# Mutating a minibinder against 4-carboxymuconolactone decarboxylase

The target was 4-carboxymuconolactone decarboxylase from Actinomycetota.

Target sequence: MDGPVMRLPPLDESDLSEEQEALRRSVVGTRTGLGEDVWQRGPFGVWQHAAGVGQPSCDLGAAVRFGTQIPGDLREAAICTVGAFYKSKFEFAAHKAIGIAEGLSSAALDRLAKGESPGWTEGLDAVHRYTISLLEQHMVTEELHSEIVALLGHRGAVELVTTIGYYSLISLTLNAFDVQLPTDMTDPWPMR

Starting binder sequence: MSKADKDLIKKIERFTKYNKGDKASLVLFAAEYIELSLLARKGKPSKESIKEIKKILKKAIKKNPDIKLVKKAFEAGIKKLQ

Nothing was measured in the laboratory; all structures and effects on binding are computed predictions.

Design 1. The starting binder, the first baseline, received A24N/E32W/A40I/K72S. Binder A24 had made a backbone hydrogen bond to target D184, E32 had touched target L34 and formed a salt bridge with R31, and A40 had rested on target F66. K72 had no steady partner. The design was predicted to bind worse and was set aside. It could not be placed reliably on the target, though losing the charge pair plausibly contributed.

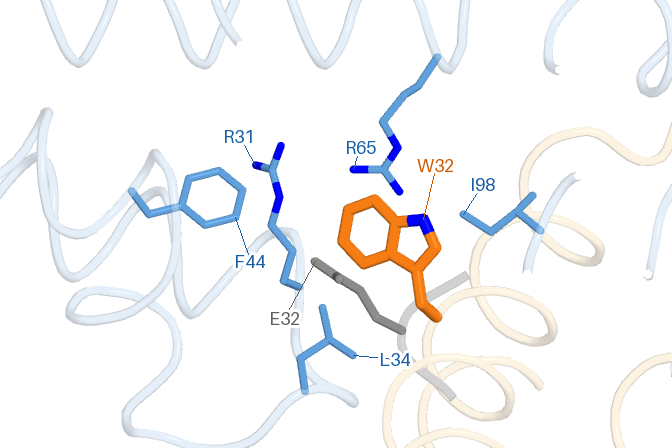
Binder mutation E32W, with the old side chain in gray, the new one in orange, and target residues including R31, L34 and R65 in blue. Throughout, dashed lines are the polar contacts of just the one model drawn; the discussion ignores those that don't recur across predictions.

Design 2. R14M/E32F replaced the same glutamate along with binder R14, which had touched target A101 and G103 and hydrogen-bonded to the A101 backbone. The pair underperformed in silico and was dropped. Its position on the target was uncertain, but a second aromatic at position 32 again offered no charge to complement target R31.

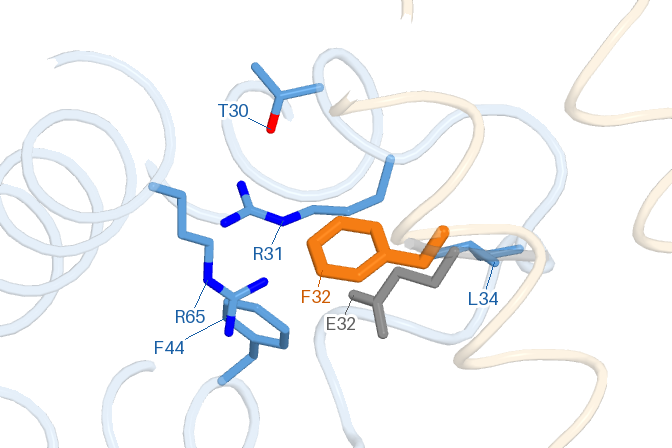
Binder mutation E32F beside target R31, L34 and R65.

Design 3. In K23Q/K72Y, the binder's loop residue K23 had lain against target D184, while K72 had made no lasting contact. Predicted binding was about the same, so the baseline stayed. Neither new residue held a steady target contact, suggesting that the lysine's contact with D184 was dispensable.

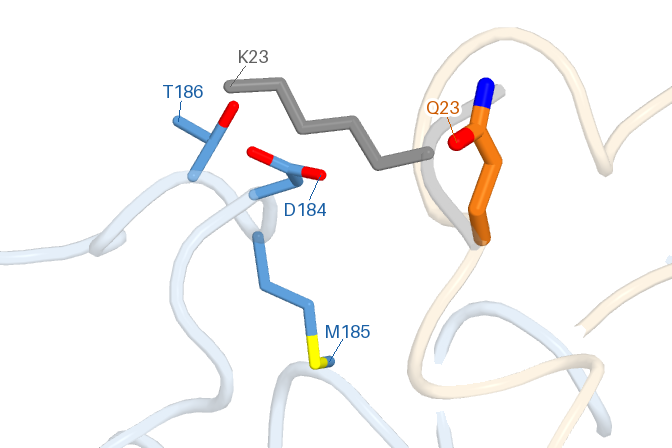
Binder mutation K23Q with target D184, M185 and T186.

Design 4. F15L/F29L/Y33L/S49A changed three aromatics and a noncontacting serine. Binder F15 had covered target A97 and A101, and F29 had met target F90, A93, A94 and M185. Y33 had touched target I98 and A101 and hydrogen-bonded to E102. The calculation disfavored the combination, which was not kept. No dependable bound arrangement emerged; leucine cannot supply the tyrosine's hydrogen bond, but no single mutation could be blamed.

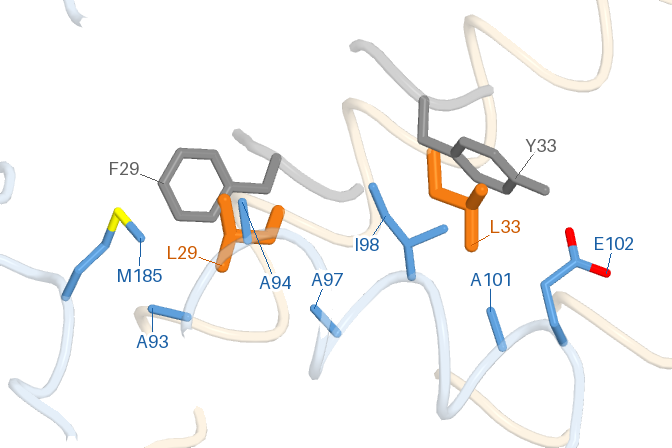
Binder mutations F29L/Y33L among target A94, I98, E102 and M185.

Design 5. R14I/F15I/S25K/Y33L altered the binder's R14, F15 and Y33, all neighbors of target A101. It also replaced S25, which had sat against target P182 and M185 and hydrogen-bonded to D184. A large predicted loss left the baseline in place. The new contacts could not be established, although lysine may have been too long for the serine's site.

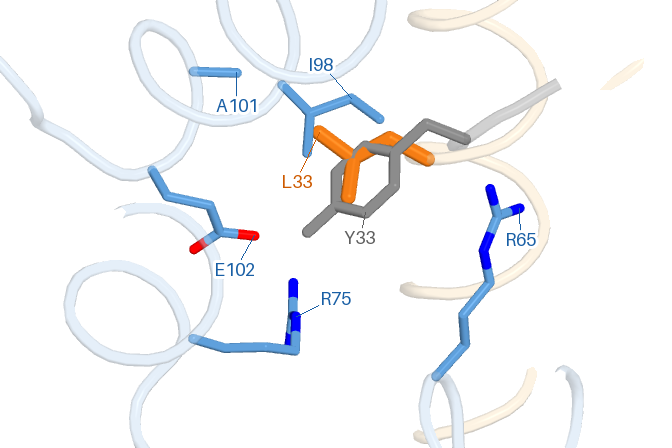
Binder mutation Y33L near target R75, I98, A101 and E102.

Design 6. R14I/K80H replaced two binder residues that had hydrogen-bonded to the target backbone, R14 at A101 and K80 at G29. The design came out roughly level in silico and was not adopted. I14 still touched target A101, H80 had no stable partner, and binder S37 gained contact with target F66. Apparently neither hydrogen bond was essential in this setting.

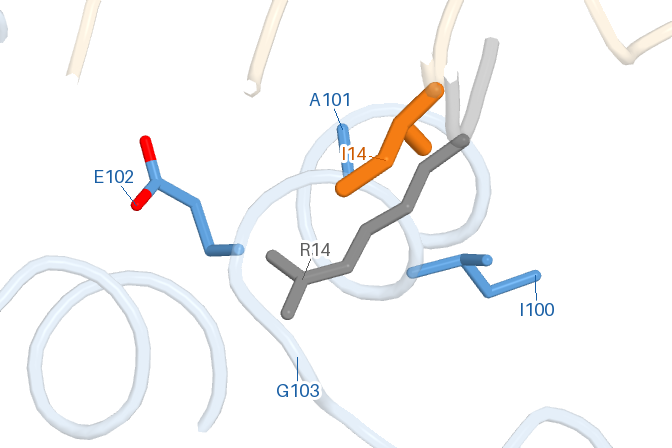
Binder mutation R14I alongside target I100, A101 and G103.

Design 7. A24H/F29L changed binder A24, whose backbone had bonded to target D184, and F29, whose ring had lain among target F90, A93, A94 and M185. This design was predicted to bind far better and became the baseline. H24 kept the backbone bond, L29 rested on target A94, and binder Y33 gained a hydrogen bond to target R75. The smaller leucine may have let the helix settle more comfortably, though it was not tested alone and had not rescued design 4.

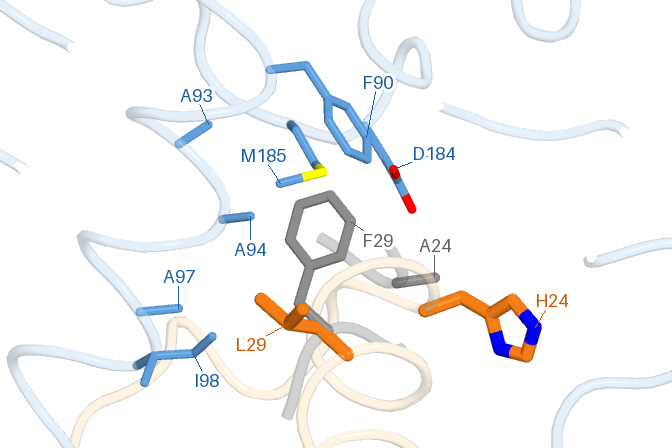
Binder mutations A24H/F29L with target F90, A94, D184 and M185.

Design 8. R14Q/L29V came next. In the baseline, binder R14 had touched target I100, A101 and G103 and bonded to the A101 backbone, while L29 had met target A94. The calculation strongly disfavored the pair, and it was discarded. Q14 only grazed A101, V29 contacted target I98, and binder Y33 lost its bond to target R75. Valine, shorter than leucine and less suited to a helix, may have shifted the packing.

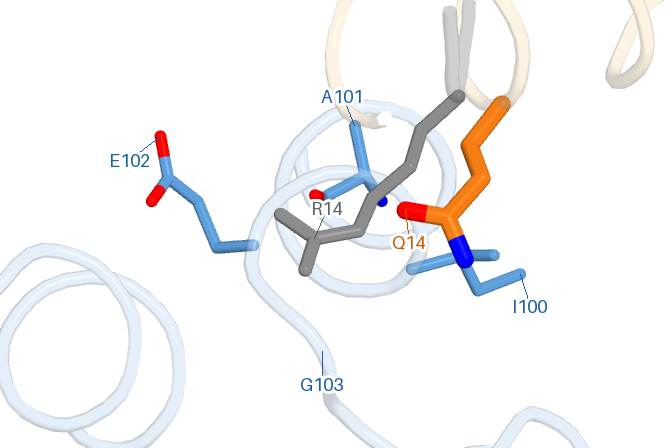
Binder mutation R14Q next to target I100, A101 and G103.

Design 9. Before L26M/E35D, binder L26 had brushed target A97 and M185, and E35 had lain against target R31 and hydrogen-bonded to T32. The design underperformed by a wide margin in silico and was not retained. M26 made only slight contact with target A97, as did D35 with target T30. Aspartate preserves the charge but is a carbon shorter, so it probably could not reach the glutamate's partners.

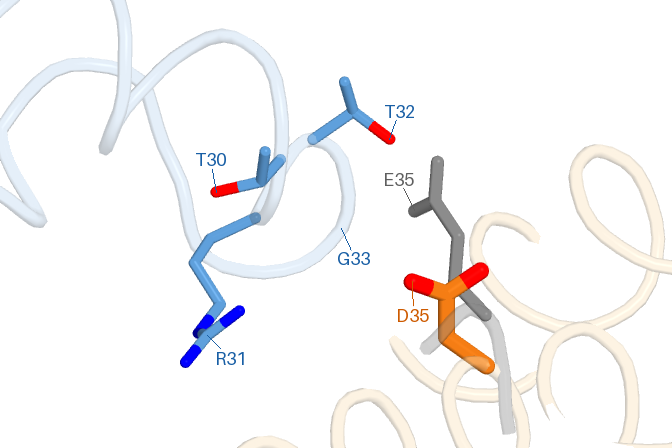
Binder mutation E35D beside target T30, R31, T32 and G33.

Design 10. N19L/K23G/H24A/L28A included a return to alanine at position 24. Binder N19 had lacked a steady partner, K23 and the H24 backbone had engaged target D184, and L28 had leaned on target L34. The result was a large predicted gain, making this the baseline. L19 stayed out of steady contact, G23 and A28 only skimmed the target, and A24 kept the backbone bond, so histidine was unnecessary for it. Binder K11, F15 and Y18 gained contacts with target A101, A97 and K96, respectively, while E35 lost some of its own. Less bulk around the loop may have let the first helix sit closer.

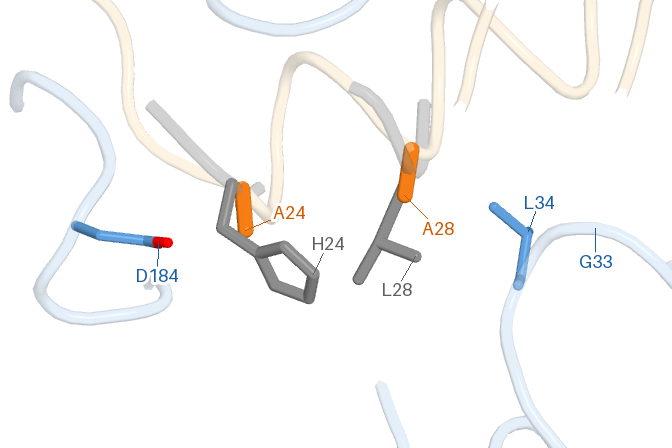
Binder mutations H24A/L28A with target G33, L34 and D184.

Design 11. R14V/L36V put valine in place of binder R14, which had spanned target I100, A101 and G103, and L36, which had rested on target F66. Binding was predicted to be far worse, and the baseline held. V14 touched I100 without the backbone hydrogen bond, V36 still met F66, and binder K11 and Y18 lost their recently added contacts. The first helix may have loosened, although design 6 had tolerated a similar branched residue at position 14.

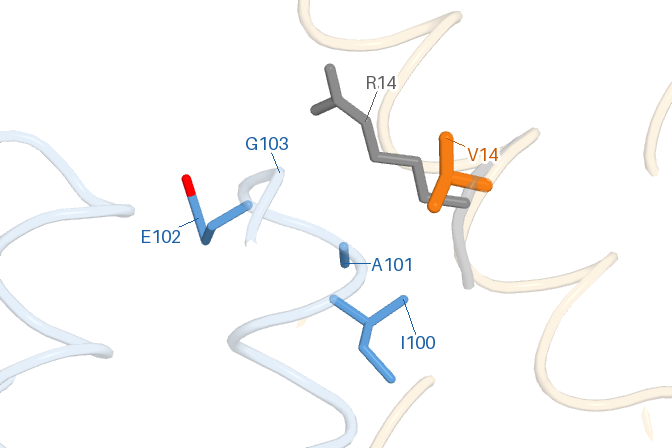
Binder mutation R14V near target I100, A101 and G103.

Design 12. R14P/L29A/E32D/L36G revisited those two positions. It also shortened binder L29, which had touched target L34 and F90, and E32, which had formed salt bridges with target R31 and R65. Heavily disfavored by the calculation, it was dropped. D32 retained the salt bridges and P14 touched target A101, but A29 and G36 hardly reached the target. Lost hydrophobic packing was a likely cause, as was placing proline and glycine in helices, which both tend to destabilize.

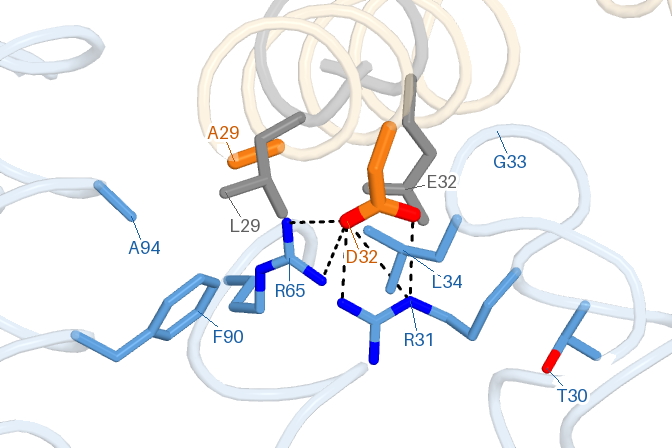
Binder mutations L29A/E32D among target R31, L34, R65 and F90.

Design 13. L26A/Y33V trimmed binder L26, which had contacted target A97 and M185, and Y33, which had lain against target F66 and I98 and hydrogen-bonded to R75 and E102. A predicted loss followed, leaving the baseline unchanged. A26 merely brushed target D184, while V33 sat against target I98 and A101. Valine, like leucine earlier, offered no hydroxyl for the polar partners, which may have compounded the thinner packing at position 26.

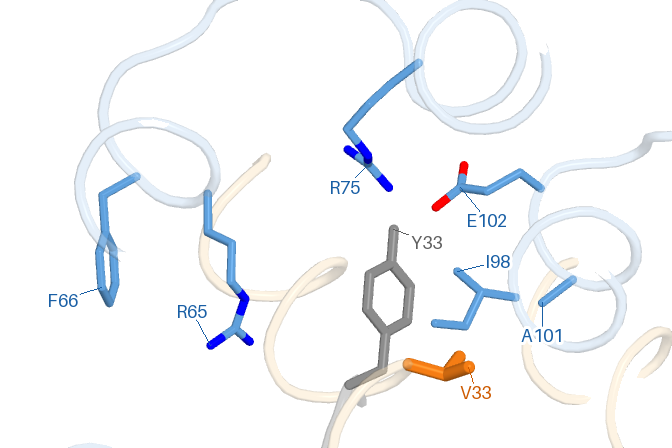
Binder mutation Y33V with target F66, R75, I98 and E102.

Design 14. R14S/A40Y exchanged binder R14, with its contacts around target A101, and A40, which had only grazed target F66. The design underperformed in silico and was set aside. Y40 reached target A62 and F66, but S14 kept only A101, and binder K11, F15 and Y18 each lost packing. The added aromatic surface apparently did not make up for a less engaged first helix.

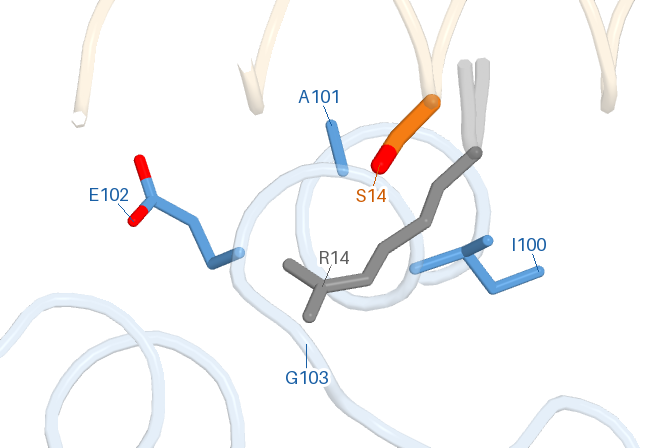
Binder mutation R14S beside target I100, A101 and G103.

Design 15. In F15L/D66A, binder F15 had covered target A97, I98 and A101, whereas binder D66 had made no regular target contact. The calculation favored this pair, and it became the baseline. L15 kept A97 and A101, and A66 remained without a partner. Binder Y33 gained contact with target A101 but lost its bond to R75. Leucine may have fitted the alanine-rich surface more easily, though an indirect benefit from helix-friendly alanine at position 66 was also possible.

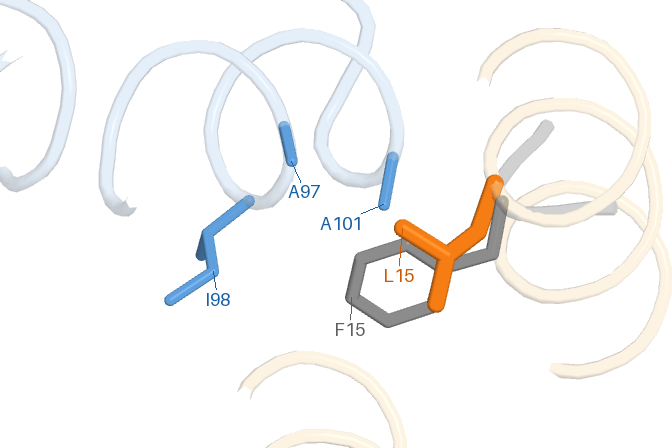
Binder mutation F15L against target A97, I98 and A101.

Design 16. A28S/L36Y changed binder A28, which had lightly touched target G33 and L34, and L36, the neighbor of target F66. There was little predicted difference, and the baseline was kept. S28 remained at the edge of contact and Y36 still lay on F66, suggesting that this site accepted a ring without rewarding it.

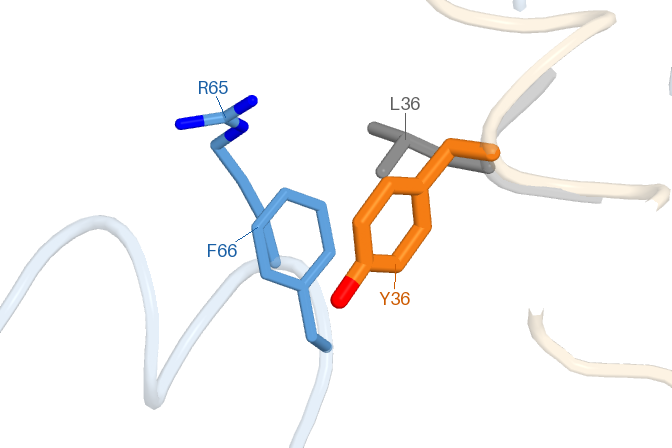
Binder mutation L36Y next to target R65 and F66.

Design 17. Y18N/S25T replaced binder Y18, which had stretched across target K96, A97 and I100, and S25, which had touched target P182 and M185 and hydrogen-bonded to D184. It was predicted to bind worse and was not carried forward. T25 reproduced the serine's contacts, but N18 kept only I100, and binder L15 lost target A97. The missing ring therefore seemed the likelier cause, although the mutations were not separated.

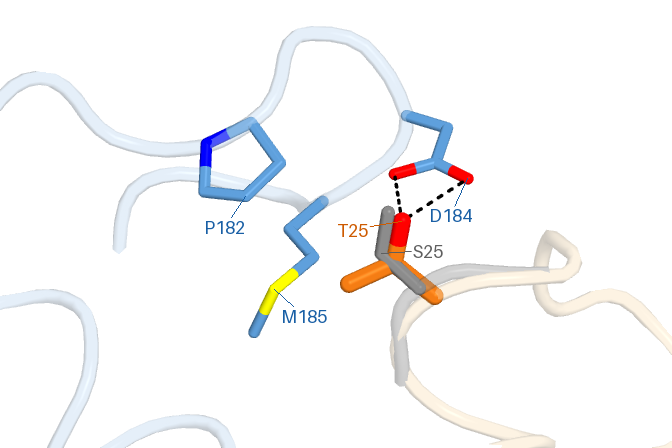
Binder mutation S25T with target P182, D184 and M185.

The best overall was design 15, which differed from the start by F15L/N19L/K23G/L28A/F29L/D66A. It was predicted to bind far better than the starting binder, with a confidently modelled interface.

Final binder sequence: MSKADKDLIKKIERLTKYLKGDGASLVALAAEYIELSLLARKGKPSKESIKEIKKILKKAIKKNPAIKLVKKAFEAGIKKLQ

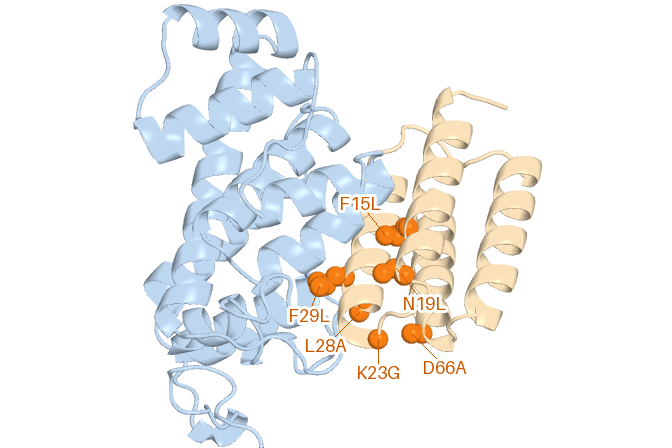
The whole final complex, with the target in pale blue, the binder in pale orange and side chains that differ from the start as orange spheres.

The predictions favored a binder whose first two helices covered the target's hydrophobic surface with well-sized side chains. Binder L15 and Y18 lay along the target helix around A97, L26 reached target A97 and M185, L29 met target L34 and F90, and L36 rested on target F66. The preferred combinations had leucine instead of phenylalanine at binder positions 15 and 29, and small residues at 23, 24 and 28. Position 36 accepted either leucine or tyrosine.

Around that packing, the calculation favored matched polar partners: binder E32 with target R31 and R65, binder K11 and Y33 with target E102, and binder S25 and the A24 backbone with target D184. Arginine, bonded to the target A101 backbone, was the safest choice at position 14, although isoleucine was tolerated once.

The predictions argued against aromatics at binder position 32, aliphatic replacements for Y33, lysine at 25, proline or glycine within the contact helices, and shortening Y18, L26, L29, E35 or L36. Because every design combined mutations, each of these preferences remains an inference.